# Designing a nanobody against ThiamineS

The starting design is a 118-residue nanobody that lays its three binding loops (CDRs) and part of its framework against ThiamineS, a protein from Thermodesulfobacteriota. All structures and outcomes here are computed predictions, with no experiment behind them.

Target sequence: MMTITIKLFAQFRIDRFKEEQRSFSAPLTSRQLLGELGIAVEELGVLMINGRHGDVDTLLNDGDSVGIFPLVGGG

Starting design: QVQLVESGGGLVQAGGSLRLSCAASGSISSIYMIGWYRQAPGKERELVAAIFIGLDEIYYADSVKGRFTISRDNAKNTVYLQMNSLKPEDTAVYYCAAMLRRTLPLYWGQGTQVTVSS

Predicted structure:
């Protein structure tokens, strides 16, 4: 069981959430997390993992805090 | 292409306050993110607070929420970090950093030392 905190910003919050904890039965990458959220990698601007810049292929660990910012601002 | 100059660091007692300033110049109209990182001895540099220009979003690290406030004065092209209720664990070199066009690498200032004594 792996639990991460997911923080969404700007238009990524629309029809989703601002901040939510999610649990997974197995480790996953940020790329896989984006897929779970319905966010295309092409929409991603910045990925923050525990206060540091991450890339989409980094494996997420239990207790990680992930911030997801869009590439451009939405209307 | 961006120059960043920090000021405002110093020695302060626990519970005190400091205000850091970062004056930005150069290709500043292209800044996607500007903010403050810090690095304590023996630790990796971490993002403390940032403004994502164009997204109209602000990020704070969990460890500083409620105590630190980031703000921007567009007329002076200056970003501020108001640090209240300072703790010894806030002791670090604080760096202003900017990201252009939403890609790495970041542009960095020279850093300013903040020391919080007990």
């Amino acid at each position: 069981m792996m639990t991460i905190t997911i923080k969404l910003f700007a238009q990524f919050r629309i029809d989703r959430f601002k901040e939510e904890q999610r649990s997974f039965s197995a480790p996953l990458t940020s790329r896989q997390l984006l897929g779970e959220l319905g966010i295309a990698v092409e929409e991603l601007g910045v990925l923050m993992i525990n206060g540091r810049h991450g890339d989409v292929d980094t494996l997420l660990n239990d207790g990680d805090s992930v911030g997801i910012f869009p590439l451009v601002g939405g209307g | 292409q961006v120059q960043l100059v920090e000021s405002g660091g110093g020695l302060v007692q626990a519970g005190g306050s400091l205000r850091l300033s970062c004056a930005a110049s150069g290709s500043i109209s292209s800044i996607y993110m500007i903010g403050w990182y810090r690095q304590a001895p023996g630790k990796e540099r971490e993002l403390v607070a940032a403004i994502f220009i164009g997204l109209d979003e602000i990020y704070y690290a969990d460890s500083v929420k409620g105590r630190f406030t980031i703000s921007r004065d567009n007329a002076k092209n200056t970003v501020y970090l108001q640090m209240n209720s300072l703790k010894p664990e806030d002791t670090a070199v604080y760096y202003c950093a900017a990201m252009l066009r939403r890609t790495l690498p970041l542009y960095w200032g020279q850093g300013t030392q903040v020391t919080v004594s007990s």

Residues are numbered sequentially along each chain, without antibody-specific numbering. The binder's CDR1 and CDR3 meet target Val46, His53 and Leu71, while CDR2 gathers around target Phe69 and reaches Arg13. In the framework, Tyr37 hydrogen-bonds to target His53, Leu47 packs against target Met48, and Glu44 and Asp62 form salt bridges with target Arg52 and Lys7, respectively.

Every mutation below is made in the binder, and each design is built on and compared with the running best.

## CDR1 and the target's Val46 and Pro70

Tyr32 rests on target Val46 and hydrogen-bonds to the backbone of target Pro70, while Leu106 in CDR3 only grazes target His53. What is the impact of mutating Tyr32 to Trp and Leu106 to Phe? Predicted binding strength drops sharply, and no reliable pose emerges. Tryptophan is bulkier and lacks tyrosine's hydroxyl, which may matter, but the two mutations cannot be separated here.

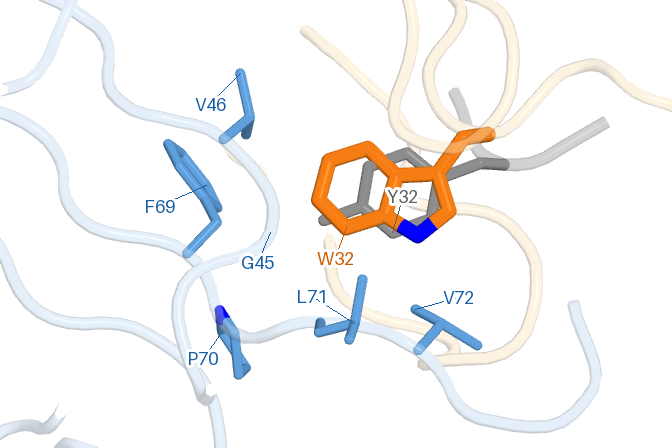
Tyr32 to Trp near target Val46 and Pro70, with the old side chain gray, the new one orange and target residues blue. In every panel, a dashed line is a polar contact in that particular model; a bond that most other predictions lack is treated as absent in the text.

In CDR2, Glu57 lies against target Phe9 and Ala10, hydrogen-bonds to the Ala10 backbone and forms a salt bridge with target Arg13; Ile58 brushes Phe9. Could Tyr32 to Asn, Glu57 to Met, Ile58 to Gly and Leu106 to Phe together weaken the interaction? Yes, they are predicted to weaken it greatly, leaving the binder's placement uncertain. Losing either the aromatic ring or the negative charge could be responsible.

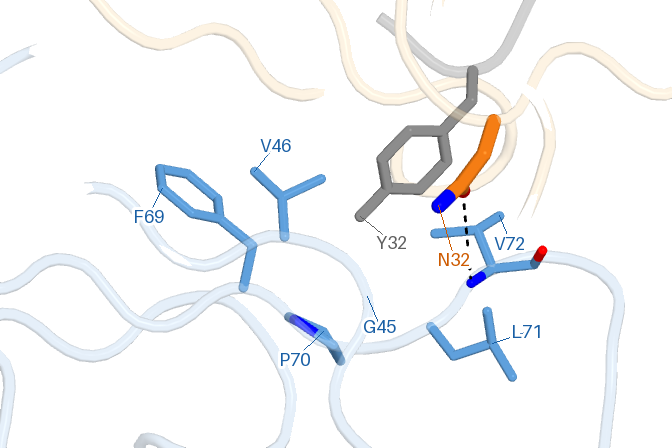
Tyr32 to Asn near target Val46, Pro70 and Leu71.

Gly54 sits in marginal contact with target Gly73. Does pairing Tyr32 to Ser with Gly54 to Pro gain or lose affinity? It loses a great deal of predicted affinity, and no dependable complex forms. Serine's hydroxyl probably cannot reach as far as tyrosine's, and proline may also distort CDR2.

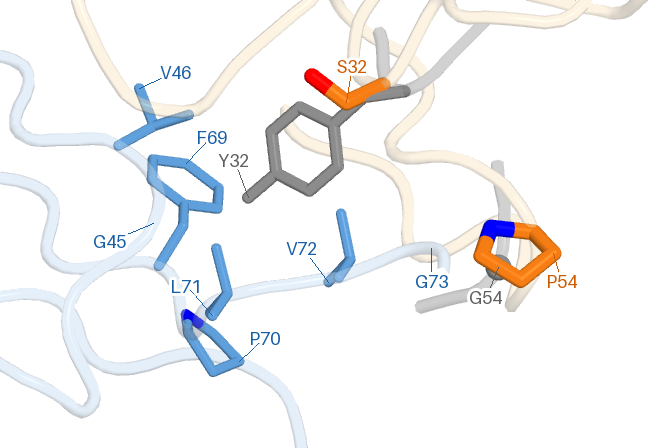
Tyr32 to Ser and Gly54 to Pro near target Val46, Pro70 and Gly73.

## CDR2 and the target's Phe69

Ile53 has no lasting contact with the target. If the binder carried Ile53 to Pro, would binding get stronger? Yes, it is predicted to, and this design becomes the running best. Pro53 makes no lasting contact either, so contacts do not explain the gain. Proline restricts the backbone and may hold the loop in a useful shape.

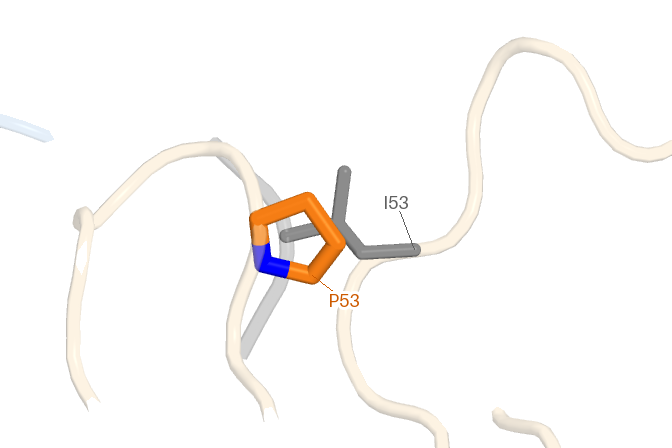
Ile53 to Pro, with no target residue close enough to draw.

Phe52 packs against target Phe69, and Glu57 still pairs with target Arg13. Is a design with Phe52 to Val and Glu57 to Gly better, worse or the same as the running best? Far worse in the prediction, with no credible pose. An aromatic contact and a salt bridge are removed at once, and either could account for it.

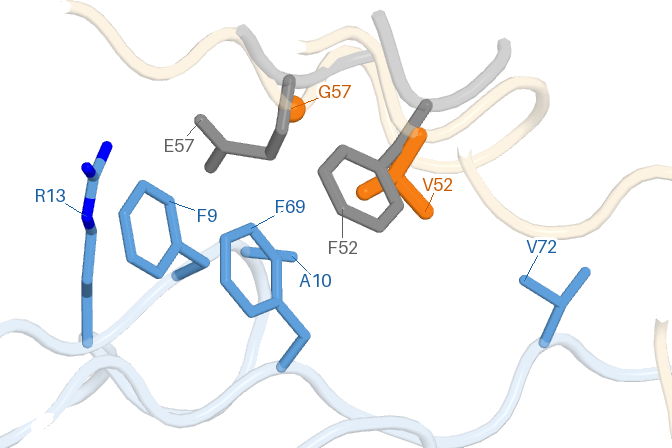
Phe52 to Val and Glu57 to Gly near target Phe9, Arg13 and Phe69.

Does Phe52 to Ala alone, at that same contact with target Phe69, weaken the interaction? Yes, the modelled interaction weakens severely and the binder has no settled position. This isolates Phe52: a methyl group probably cannot cover the hydrophobic surface that the ring does.

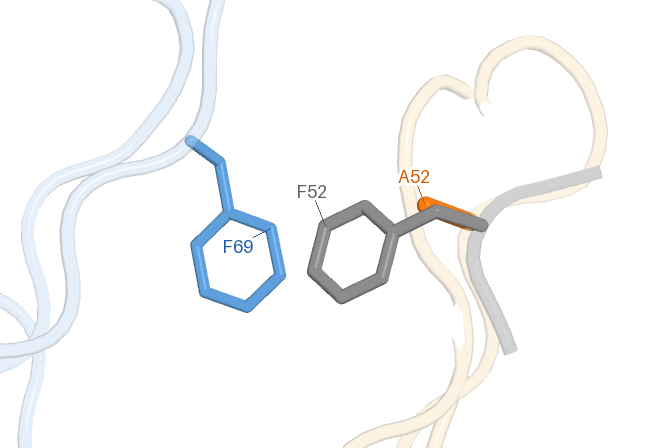
Phe52 to Ala beside target Phe69.

Tyr59, like Phe52, leans on target Phe69. What is the impact of Phe52 to Ile with Tyr59 to Val? Computed binding strength falls steeply, without a trustworthy pose. Both replacements are hydrophobic, which suggests that branched side chains cannot stand in for this pair of flat rings.

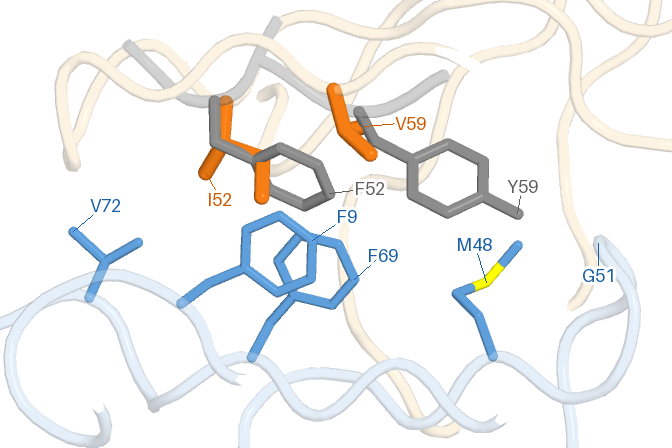
Phe52 to Ile and Tyr59 to Val near target Phe9, Met48 and Phe69.

Leu55 nestles against target Phe69, Pro70 and Val72. Could Leu55 to Arg weaken the interaction? Yes, it is expected to weaken it drastically, and the binder no longer docks convincingly. A long, charged side chain is probably a poor match for this nonpolar patch.

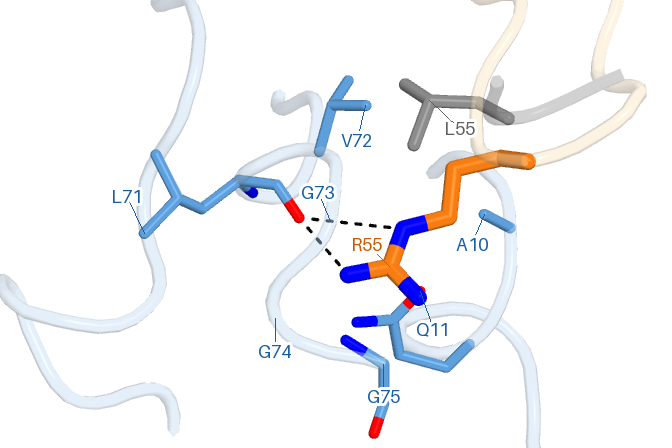
Leu55 to Arg near target Ala10, Leu71 and Val72.

## CDR3 and CDR2 along the target's Phe69 to Val72

In the running best, Arg102 of CDR3 touches target Gly45 and Leu71 and hydrogen-bonds to the backbone of target Leu44. Does Arg102 to His gain or lose affinity? Neither; predicted affinity is about the same, and Arg102 stays.

Histidine keeps the packing but loses the hydrogen bond. Meanwhile, Tyr32 gains a hydrogen bond to the target's Val46 backbone and a contact with Val72, and Leu55 reaches target Ala10. These additions may offset the loss.

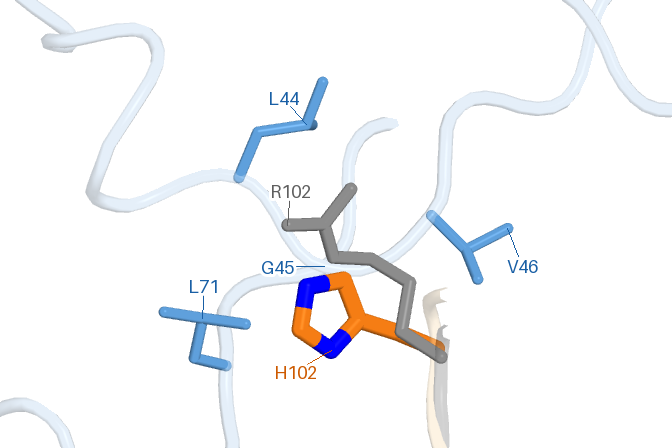
Arg102 to His near target Leu44, Gly45 and Leu71.

Leu55 lies on target Phe69, Pro70 and Val72, and Leu106 at the edge of target His53. If the binder carried Leu55 to Trp and Leu106 to Phe, would binding get stronger? No, it is predicted to become much weaker, with no reliable pose. Tryptophan may be too large for leucine's place, although this design does not isolate it.

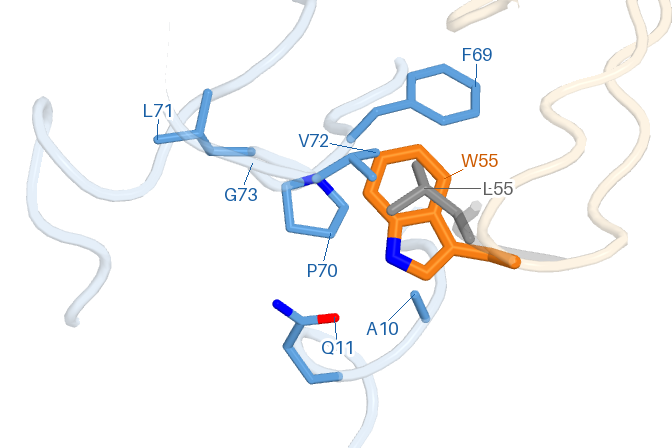
Leu55 to Trp near target Phe69, Pro70 and Val72.

Met99 in CDR3 packs against target Val46, as Phe52 does against target Phe69. Is a design with Phe52 to Leu and Met99 to Leu better, worse or the same? It is predicted to be much worse, and its placement is unresolved. Losing the Phe52 ring could be enough, so this says little about position 99.

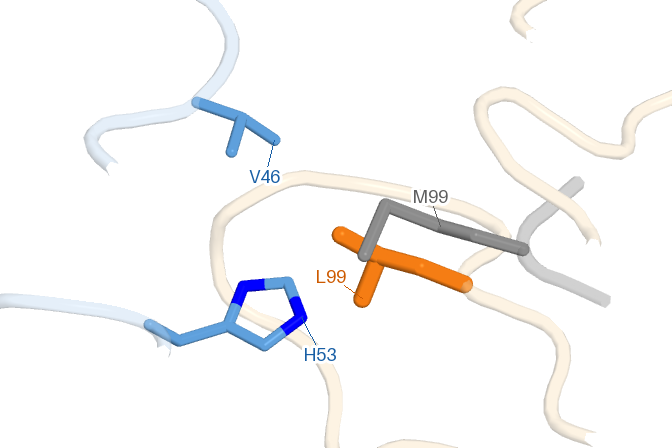
Met99 to Leu near target Val46 and His53.

Phe52, Leu55 and Tyr59 all meet target Phe69, and Met99 meets target Val46. Does combining Phe52 to Arg, Leu55 to Ser, Tyr59 to Thr and Met99 to Phe weaken the interaction? Yes, heavily in the model, which finds no convincing complex. The nonpolar cover over Phe69 becomes polar or charged, a plausible cause, though no single mutation can be blamed.

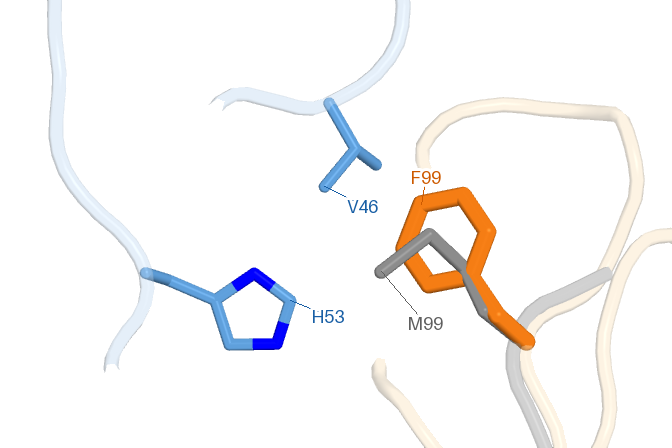
Met99 to Phe near target Val46 and His53, with the variant laid onto the earlier design's pose.

What is the impact of Phe52 to Tyr, which adds only a hydroxyl to the ring against target Phe69? Predicted binding strength decreases sharply, again without a dependable pose. The hydroxyl may lack room or a hydrogen-bonding partner. Taken with the other substitutions, this suggests a site closely fitted to phenylalanine's shape and nonpolar character.

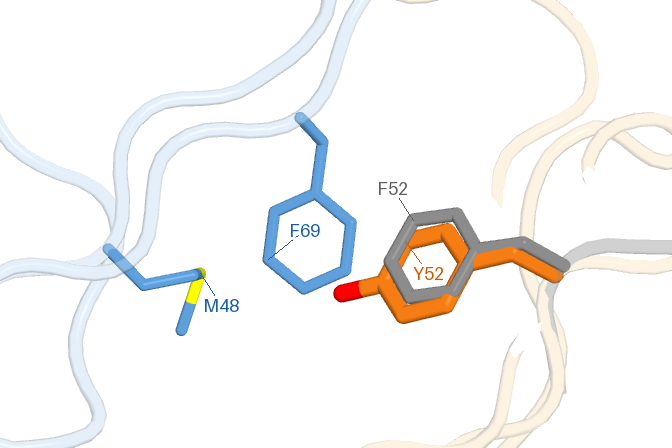
Phe52 to Tyr near target Met48 and Phe69.

## The loops around the target's Leu44, Gly45 and Leu71

Neither Ser30 in CDR1 nor Pro105 in CDR3 keeps steady contact with the target. Could Ser30 to Asn with Pro105 to Arg weaken the interaction? Unlikely; the pair is predicted to strengthen it, and both mutations enter the running best.

The new side chains also make no steady contact. However, Leu104 now packs against target Leu71, while Arg102 lets go of target Leu44, Gly45 and Leu71. Removing the proline may let CDR3 rearrange, but the gain cannot be assigned to either mutation.

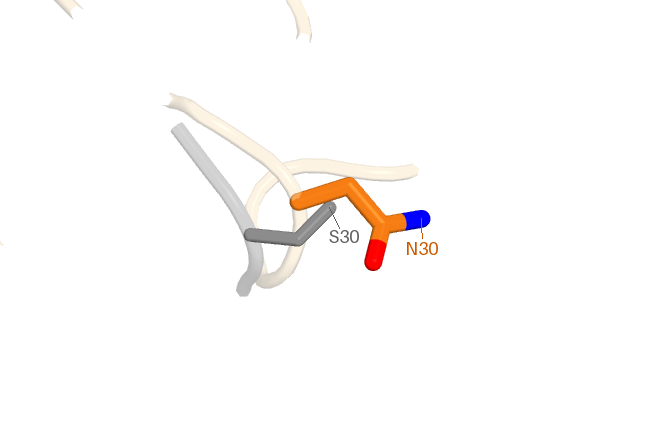
Ser30 to Asn, with no target residue near enough to show.

At this point Met33 only skims target His53, Asp56 and Arg102 have no lasting target contact, and Leu104 rests on target Leu71. Does a design with Met33 to Leu, Asp56 to Asn, Arg102 to Ala and Leu104 to Arg gain or lose affinity? It gains predicted affinity, and all four mutations pass into the running best.

Arg104 keeps the Leu71 contact and hydrogen-bonds to the backbone of target Leu44 and Gly45. Arginine suits such a spot because its nonpolar stem can pack while its tip donates hydrogen bonds. The other new residues make no steady contact, though Phe52 now also touches target Val46. Arg104 is a plausible source of the gain, but it is not tested alone.

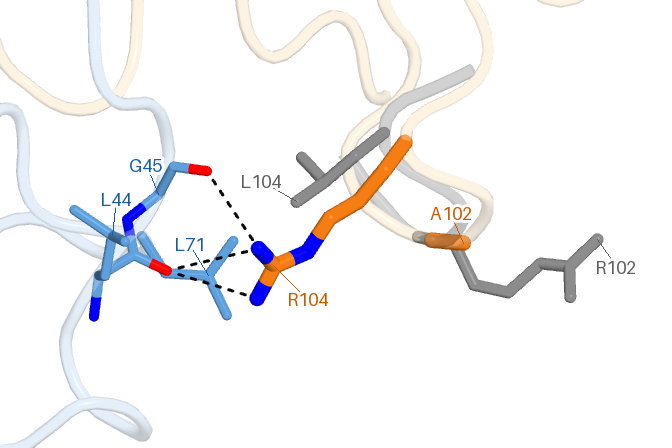
Leu104 to Arg and Arg102 to Ala near target Leu44, Gly45 and Leu71.

Tyr32 now packs against target Gly45, Val46, Pro70 and Leu71 and hydrogen-bonds to the backbone of Val46 and Pro70. If the binder carried Tyr32 to Ala, would binding get stronger? No, it is predicted to weaken greatly. Ala32 keeps no steady target contact. This lone mutation points to Tyr32 as an anchor, consistent with the earlier designs that replace it.

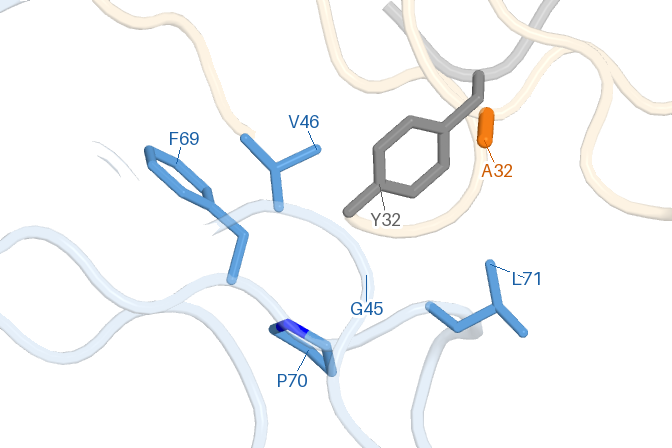
Tyr32 to Ala near target Gly45, Val46, Pro70 and Leu71.

With Tyr32 in that same site, Arg101 lies on target Val72, while Gly54 and Ile58 graze target Gly73 and Phe9, respectively. Is a design with Tyr32 to Phe, Gly54 to Tyr, Ile58 to Tyr and Arg101 to Lys better, worse or the same? Far worse, by prediction.

Phe32 still packs against target Gly45, Val46 and Leu71, but loses the hydrogen bonds and the Pro70 contact. Lys101 only brushes target Leu71 and Val72, and the new tyrosines remain marginal. The missing hydroxyl at position 32 is a likely contributor, though the other mutations may share the cost.

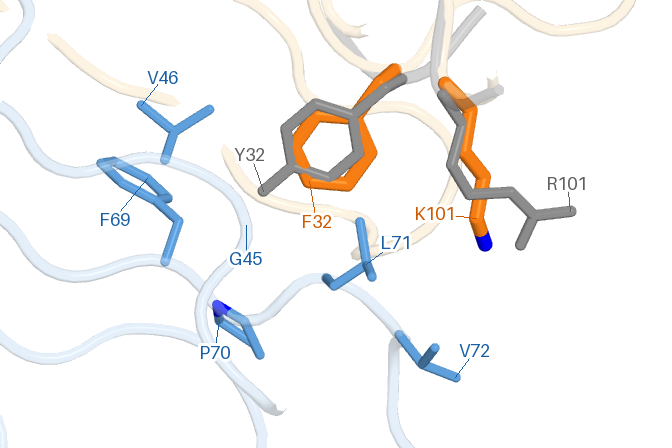
Tyr32 to Phe and Arg101 to Lys near target Val46, Pro70 and Val72.

## The rim at the target's His53 and Gly73

Leu106 makes only glancing contact with target His53. Does Leu106 to Phe, by itself, weaken the interaction? No, the predicted interaction is essentially unaffected, and the running best keeps Leu106.

Phe106 packs against His53, but Arg104 loses its packing on target Leu71, so the changes may cancel. The earlier losses involving Phe106 therefore probably stem from the accompanying mutations, although those designs have a different background.

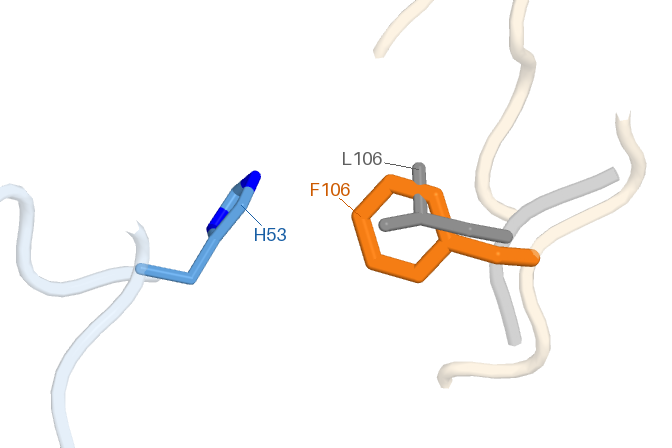
Leu106 to Phe beside target His53.

Gly54 lies just within reach of target Gly73. What is the impact of Gly54 to Leu? Predicted binding strength decreases, and the mutation is not kept.

Leu54 still only grazes Gly73, while Phe52 loses its contact with target Val46 and Arg104 its hydrogen bond to target Leu44. Glycine may permit a loop shape that other residues strain, which would also fit the designs with proline or tyrosine here.

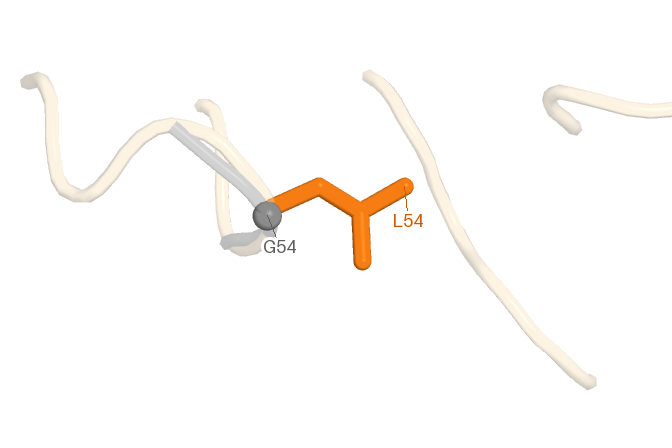
Gly54 to Leu, with no target residue close enough to appear.

## What this target wants from a binder

The best design overall carries Ser30 to Asn, Met33 to Leu, Ile53 to Pro, Asp56 to Asn, Arg102 to Ala, Leu104 to Arg and Pro105 to Arg. It is predicted to bind far better than the starting design, with a confidently modelled interface.

Final design: QVQLVESGGGLVQAGGSLRLSCAASGSISNIYLIGWYRQAPGKERELVAAIFPGLNEIYYADSVKGRFTISRDNAKNTVYLQMNSLKPEDTAVYYCAAMLRATRRLYWGQGTQVTVSS

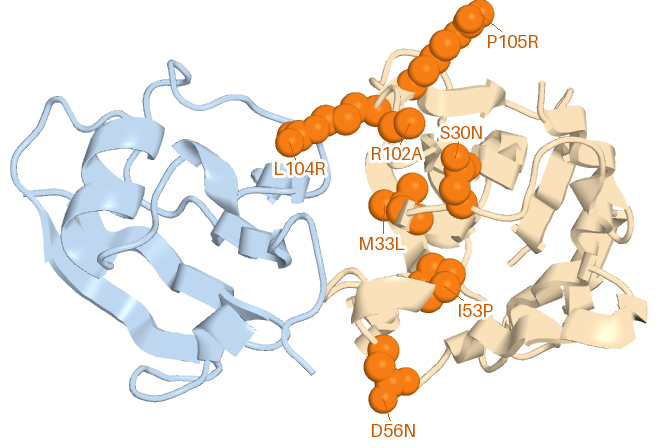
The final complex, with the target pale blue, the binder pale orange and side chains that differ from the start shown as orange spheres.

The predictions favor a closely fitted core. Binder position 32 wants tyrosine, with a ring to pack around target Val46 and Pro70 and a hydroxyl to bond to their backbone. Position 52 wants phenylalanine against target Phe69, and position 55 a medium-sized nonpolar residue such as leucine.

Glu57, Tyr59 and Met99 also look worth keeping, for the salt bridge to target Arg13 and the packing on target Phe69 and Val46, though they are only mutated in combinations. The framework contacts of Tyr37, Glu44, Leu47 and Asp62 persist but go untested.

The predicted gains come from around this core: proline at binder position 53, and sets of mutations that leave Arg104 reaching the backbone of target Leu44 and Gly45. The predictions argue against shrinking Tyr32 or Phe52, adding a hydroxyl to Phe52, putting a positive charge or much more bulk at position 55, and replacing Gly54 with a large side chain.